The target is an HPt domain-containing protein from Micrococcaceae: MVNATAPLVCIETLLELEESLGGERHLTRSFVSQYIEMWPQRFDRIYTAIVSGNNADALDSALSLRSSALMVGAAQLGELTNDLIQLLDCRSHPEATRKMASLLSCGNQTVGHLRTLCLCLDKP

We start from this nanobody, numbered sequentially rather than by an antibody scheme: QVQLVESGGGLVQAGGSLRLSCAASGIDLSSARTGWYRQAPGKERELVAGITPLTSSPYYADSVKGRFTISRDNAKNTVYLQMNSLKPEDTAVYYCAANLFGGEPFEYWGQGTQVTVSS

Co-folded model of the target and the binder:
Amino acid sequence: MVNATAPLVCIETLLELEESLGGERHLTRSFVSQYIEMWPQRFDRIYTAIVSGNNADALDSALSLRSSALMVGAAQLGELTNDLIQLLDCRSHPEATRKMASLLSCGNQTVGHLRTLCLCLDKP
Amino acid sequence: QVQLVESGGGLVQAGGSLRLSCAASGIDLSSARTGWYRQAPGKERELVAGITPLTSSPYYADSVKGRFTISRDNAKNTVYLQMNSLKPEDTAVYYCAANLFGGEPFEYWGQGTQVTVSS
Repeated sequence: MVNATAPLVCIETLLELEESLGGERHLTRSFVSQYIEMWPQRFDRIYTAIVSGNNADALDSALSLRSSALMVGAAQLGELTNDLIQLLDCRSHPEATRKMASLLSCGNQTVGHLRTLCLCLDKP
Repeated sequence: QVQLVESGGGLVQAGGSLRLSCAASGIDLSSARTGWYRQAPGKERELVAGITPLTSSPYYADSVKGRFTISRDNAKNTVYLQMNSLKPEDTAVYYCAANLFGGEPFEYWGQGTQVTVSS
């Protein structure tokens, strides 16, 4: 039996984003590039909230990350962020801290993949 | 083996300043989560200041914002905490902490340095 896992990036979601932006590849690439540039700040915000014991800000920041991940088709990142949100709701602090390591790895891979996809969209 | 060695603690009058240093060996602080924590008698250890993993930006507990400054010297593999406008409630043992990225289950801590602020 093949394990069903979310893709790192869902291409169909990126195509839907392009359609919502009027079919303009340049606008789609700009949107995705801004997401890529904001990833370090989004991760660091969640990190600082967790290490500071600010559970409310950690939840708010994680909800924002999940929403933005879904918009650019970052399906695996969205699932890991949802797992983090559930751990924060249960105040499972050691497990939330461990999930941050997985989130970092997945987010870095996601950004790398999105950057590659943006370059492919630019080809004639 | 990882070692973190704090220095710079002592007794100081309220309003004074101290600079703490944490020299690291066996771990590269530029590739680690780094920060300062403190523990007053009868209280839990609390975050004082740290450096964010991806943007390398300083962050602070609300109680020390505007008075304390964290910095890192990668060439010396050392992190500093400049403490200004000290108050008696800043009295605590201050610990340097560092953790590897990637979810390592244990953390590295220094032995602590005592900071005492007299009123």

Every structure and binding outcome here is a prediction, with no measured affinity behind it.

## Mutant 1: Y59D

We begin in CDR2 with Y59D, which is strongly disfavored by the calculation. The parent's tyrosine lies against target Y47, T48 and V51, whereas the mutant cannot be placed reliably. A short, charged aspartate is probably a poor cover for that largely nonpolar patch.

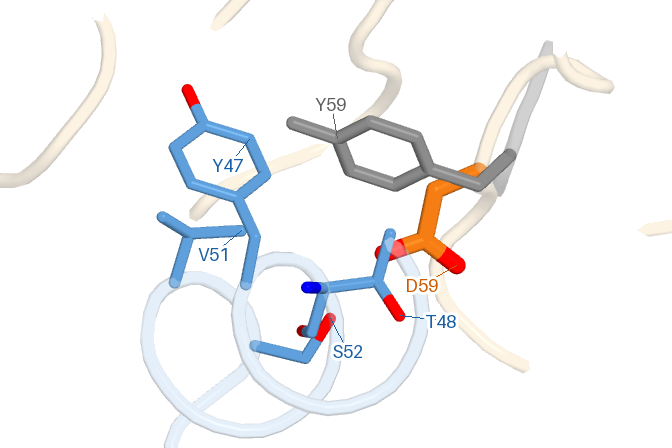
Y59D laid onto the parent's pose, with the old side chain gray, the new one orange, and target Y47, T48, V51 and S52 blue. Here and below, any dashes link polar atoms that lie close in one sampled model; some don't hold up in repeat predictions, and the text doesn't count them.

## Mutant 2: P53L

Next comes P53L, also in CDR2. The calculation favors it, and it becomes our parent. Proline rested on target F43 and Y47; leucine reaches target L104 and makes a backbone hydrogen bond to target D44. Proline has no backbone NH, so supplying one may be part of the benefit. Elsewhere, binder L54 now packs against target D44, while target Y47 gains a hydrogen bond from binder N99 and contact with binder F101.

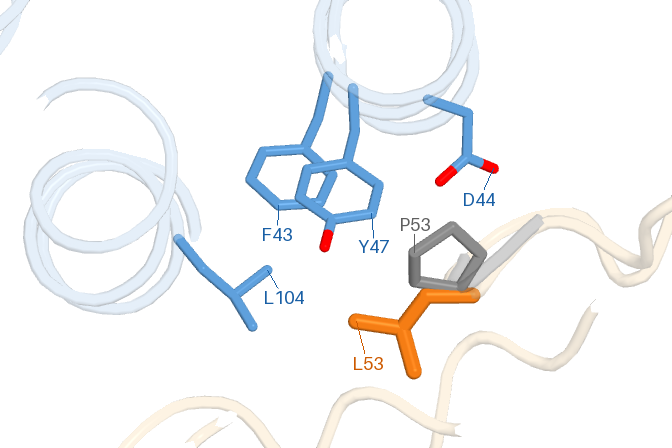
P53L beside target F43, D44, Y47 and L104.

## Mutant 3: L53M and F101M

Now we pair L53M with F101M in CDR3, and the result is heavily disfavored. M53 keeps the leucine's contacts. Binder F101, however, covered target F43, Y47, M100, A101 and L104, and methionine lets go of F43 and M100. Binder N99 also loses its hydrogen bond. The missing ring is the likelier culprit, though neither mutation is tested alone.

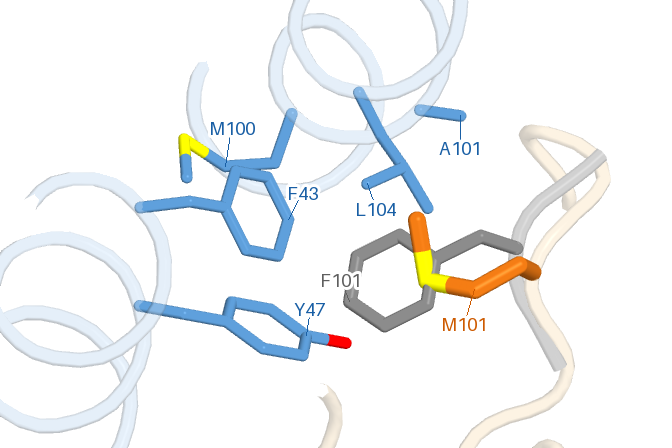
F101M among target F43, Y47, M100, A101 and L104.

## Mutant 4: N99M and F101Y

What about N99M with F101Y, both in CDR3? The calculation strongly disfavors the pair and finds no dependable binding arrangement. Methionine cannot reproduce the asparagine's hydrogen bond to target Y47, and tyrosine brings a hydroxyl toward the hydrophobic patch around target F43. Either could be responsible.

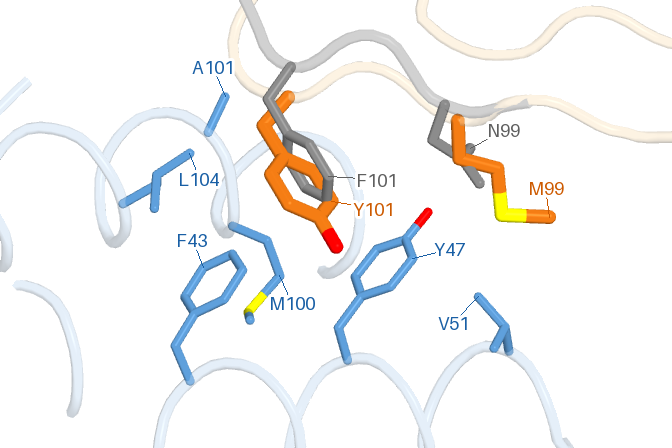
N99M and F101Y laid onto the parent's pose, near target F43, Y47, M100 and L104.

## Mutant 5: L54T and F106G

Combining L54T in CDR2 with F106G in CDR3 is disfavored by a wide margin. In the parent, L54 nestles against target P40, F43, D44 and L104, and F106 touches target T97. The mutant has no trustworthy pose, plausibly because both mutations strip away hydrophobic surface.

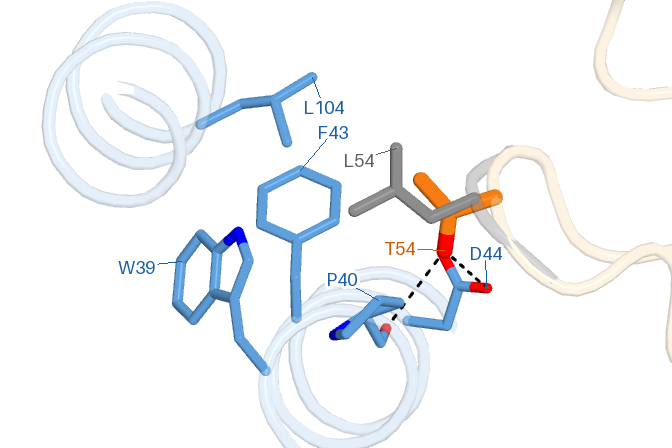
L54T with target W39, P40, F43, D44 and L104.

## Mutant 6: T52N and L53N

Here two CDR2 neighbors change, T52N and L53N, and the calculation sharply disfavors them. Both parent residues hydrogen-bond to target D44, L53 through its backbone. With no reliable complex to inspect, we can only suppose that the asparagines upset that geometry or sacrifice the nonpolar contact with target L104.

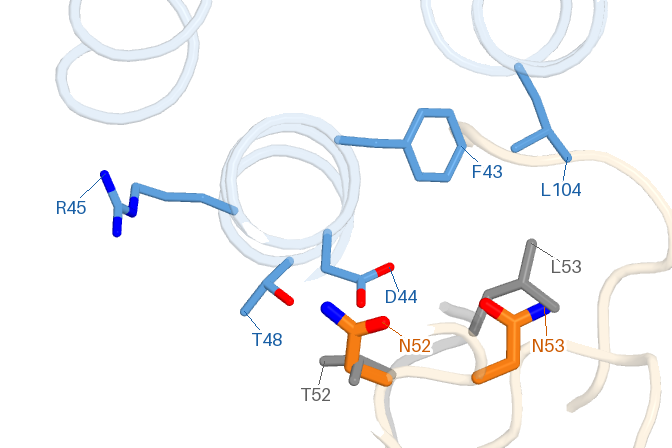
T52N and L53N laid onto the parent's pose, near target F43, D44, T48 and L104.

## Mutant 7: N99A

On its own, N99A in CDR3 is strongly disfavored. Alanine gives up the hydrogen bond to target Y47 and makes no lasting contact. Binder F101 also leaves that tyrosine, and binder framework residue L47 leaves target S52. Binder R33 gains a hydrogen bond to target Y47, apparently without making up the difference. In this parent, N99 may help hold the surrounding contacts in place.

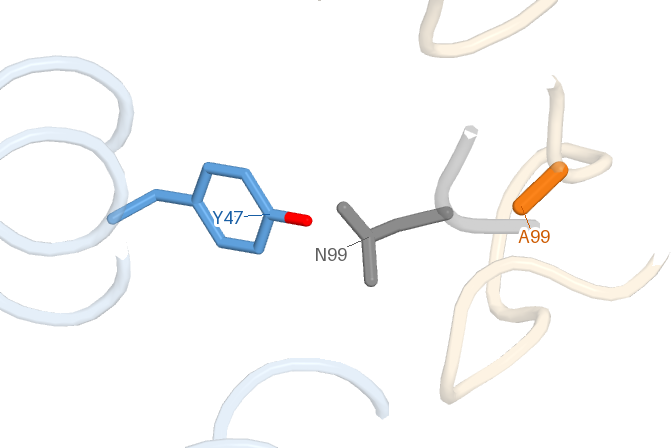
N99A next to target Y47.

## Mutant 8: T55H and F106Y

Take T55H in CDR2 together with F106Y in CDR3. The calculation heavily disfavors this mutant. Binder T55 fits against target P40 and Q41 and hydrogen-bonds to target D44 through both backbone and side chain. A bulky histidine may not fit there, but the mutant cannot be positioned with confidence, and the added hydroxyl near target T97 could also matter.

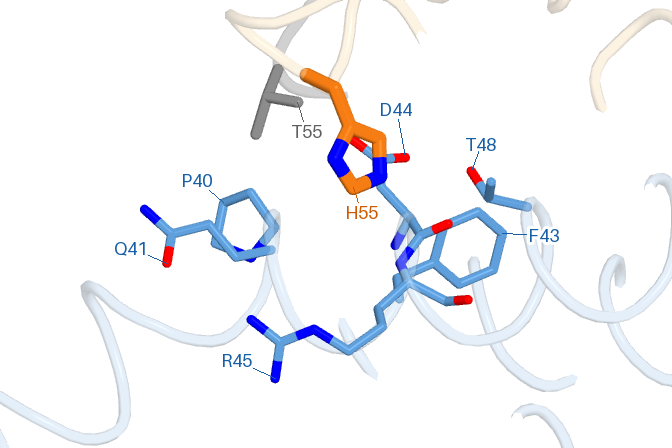
T55H laid onto the parent's pose, near target P40, Q41 and D44.

## Mutant 9: L54F and F106I

With L54F and F106I, we get a strongly disfavored mutant. F54 retains the leucine's contacts, but its neighbor T55 no longer rests on target P40 and Q41. I106 loses touch with target T97, while binder R33 gains a hydrogen bond to target Y47. Both loops lose something, so this pair cannot tell us which loss matters.

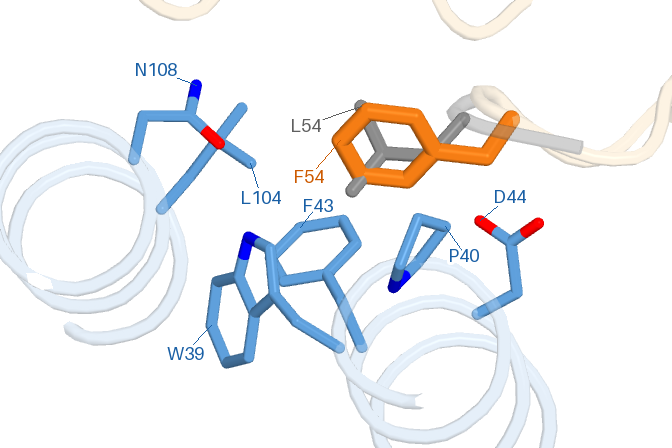
L54F in the double mutant, with target W39, P40, F43, D44 and L104.

## Mutant 10: L54F

Now we see L54F alone, and the calculation strongly disfavors it too. Again the phenylalanine keeps the leucine's partners, and again binder T55 comes away from target P40 and Q41. So this mutation is enough to do the harm, perhaps because the larger ring fits only by displacing its neighbor.

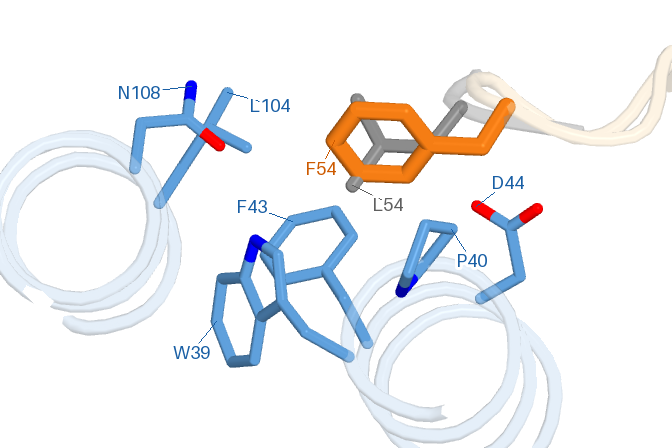
L54F alone, with target W39, P40, F43, D44 and L104.

## Mutant 11: R33H and P105Y

We turn to R33H in CDR1 and P105Y in CDR3. The pair is strongly favored by the calculation, and both mutations pass into the new parent. Histidine sits against target Y47, as arginine did. Proline made no persistent contact, whereas tyrosine reaches target T97 and R98. That added surface is an attractive explanation, although we cannot separate it from the effect of replacing the arginine.

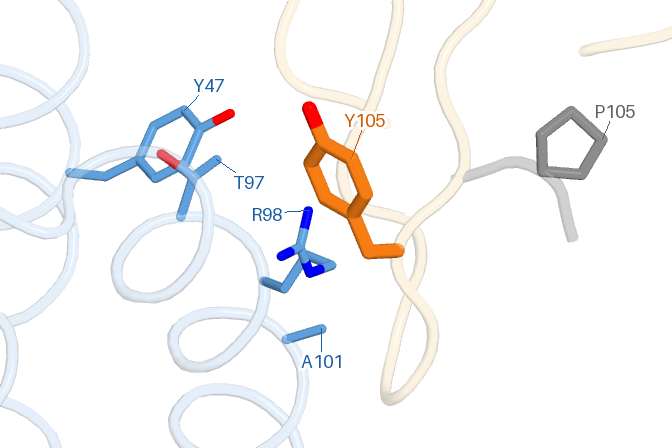
P105Y near target Y47, T97, R98 and A101, with the old binder laid onto the new pose.

## Mutant 12: L54N

Back in CDR2, the calculation disfavors L54N by a large margin. Asparagine is close to leucine in size but polar, and no convincing pose emerges. The patch formed by target P40, F43 and L104 seems to need a nonpolar partner as well as a good fit.

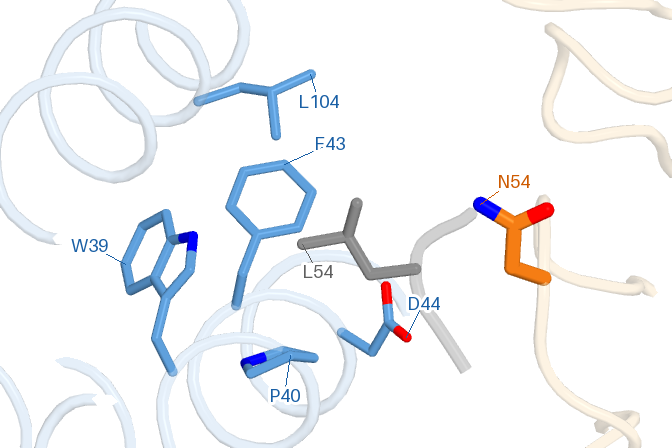
L54N laid onto the parent's pose, near target P40, F43, D44 and L104.

## Mutant 13: N99A and G102D

N99A returns, now alongside G102D in CDR3. This time the calculation favors the mutant, and we carry both mutations forward. A99 only grazes target Y47, with the asparagine's hydrogen bond gone, and neither glycine nor aspartate at binder position 102 steadily touches the target. These contacts don't explain the gain. Since N99A was costly earlier, its effect presumably depends on G102D, on the newly acquired H33 and Y105, or on both.

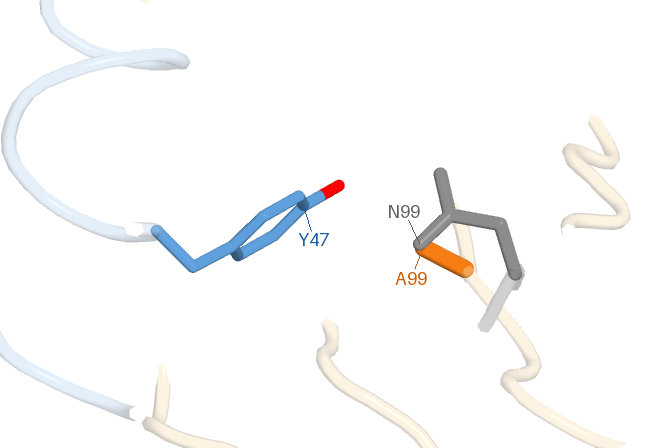
N99A in the double mutant, beside target Y47.

## Mutant 14: E104M and Y105F

Further along CDR3, E104M with Y105F is heavily disfavored. Binder E104 only brushed target A101; methionine spreads over target F43, Y47, T97, M100 and A101, with a backbone hydrogen bond to Y47. But look at the price. In this parent, Y105 rests on target Y47 and T97 and hydrogen-bonds to Y47, whereas F105 lies against target P94, T97 and R98. Binder F101 loses target F43 and Y47, and binder L53 loses its bond to target D44, although binder Y59 picks up target V51. The methionine may be competing for surface that F101 already covers well.

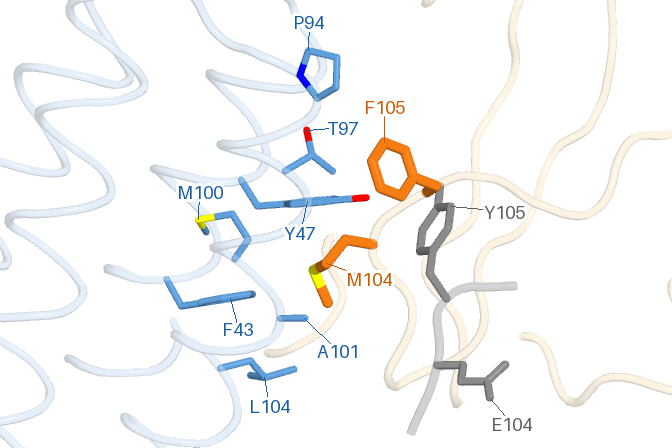
E104M and Y105F near target F43, Y47, P94, T97 and M100, with the old binder laid onto the new pose.

## Mutant 15: Y105L

The single mutation Y105L is neither favored nor disfavored by the calculation, so the parent stays. Leucine keeps the contact with target T97 but gives up both packing and hydrogen bonding with target Y47. That bond therefore looks dispensable, which casts more suspicion on E104M in the previous mutant.

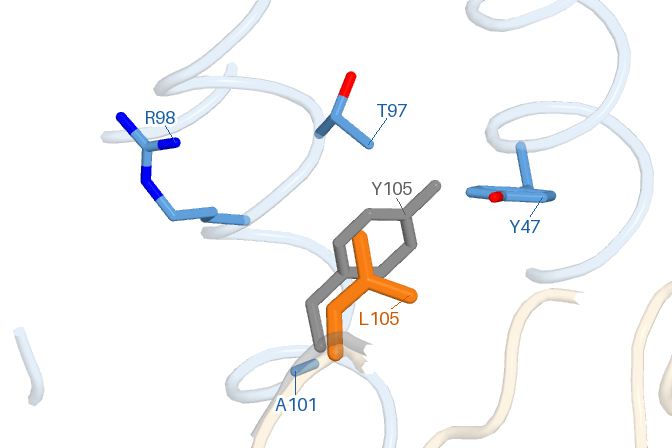
Y105L with target Y47, T97, R98 and A101.

## What the predictions favor

Our best design carries R33H, P53L, N99A, G102D and P105Y. The calculation strongly favors it over the start and models its interface with confidence. Here is its sequence: QVQLVESGGGLVQAGGSLRLSCAASGIDLSSAHTGWYRQAPGKERELVAGITLLTSSPYYADSVKGRFTISRDNAKNTVYLQMNSLKPEDTAVYYCAAALFDGEYFEYWGQGTQVTVSS

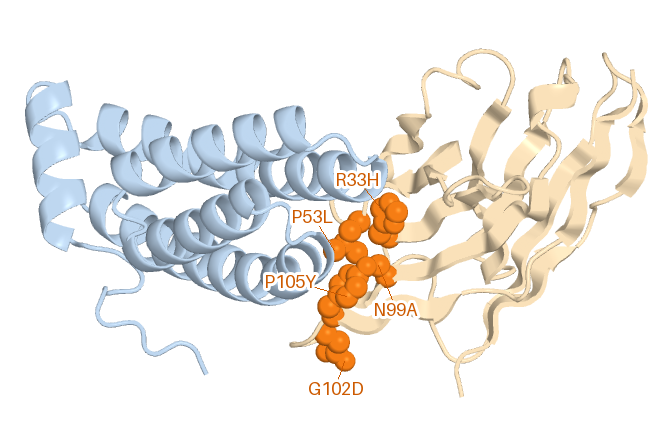
The whole final complex, with the target pale blue, the binder pale orange, and side chains that differ from the start as orange spheres.

So what does this helical face of the target want? The predictions favor a CDR2 that surrounds target D44 with hydrogen bonds, from the side chains of binder T52 and T55 and the backbone of positions 53 to 55. Leucine is preferred to proline at 53. At 54 the preference is for leucine, with both the larger phenylalanine and the polar asparagine strongly disfavored.

They also favor aromatic cover: binder Y59 near target T48, and binder F101 across target F43, Y47, M100, A101 and L104. Binder H33 against target Y47 is favored together with a substantial side chain at binder position 105 reaching target T97, where tyrosine and leucine do about equally well.

For predicted binding, avoid aspartate at binder position 59, and be wary of changes that disturb the bonds to target D44 or displace binder F101, even when they add contacts of their own. And judge binder position 99 in context, because the same alanine appears in both a strongly disfavored mutant and our best design.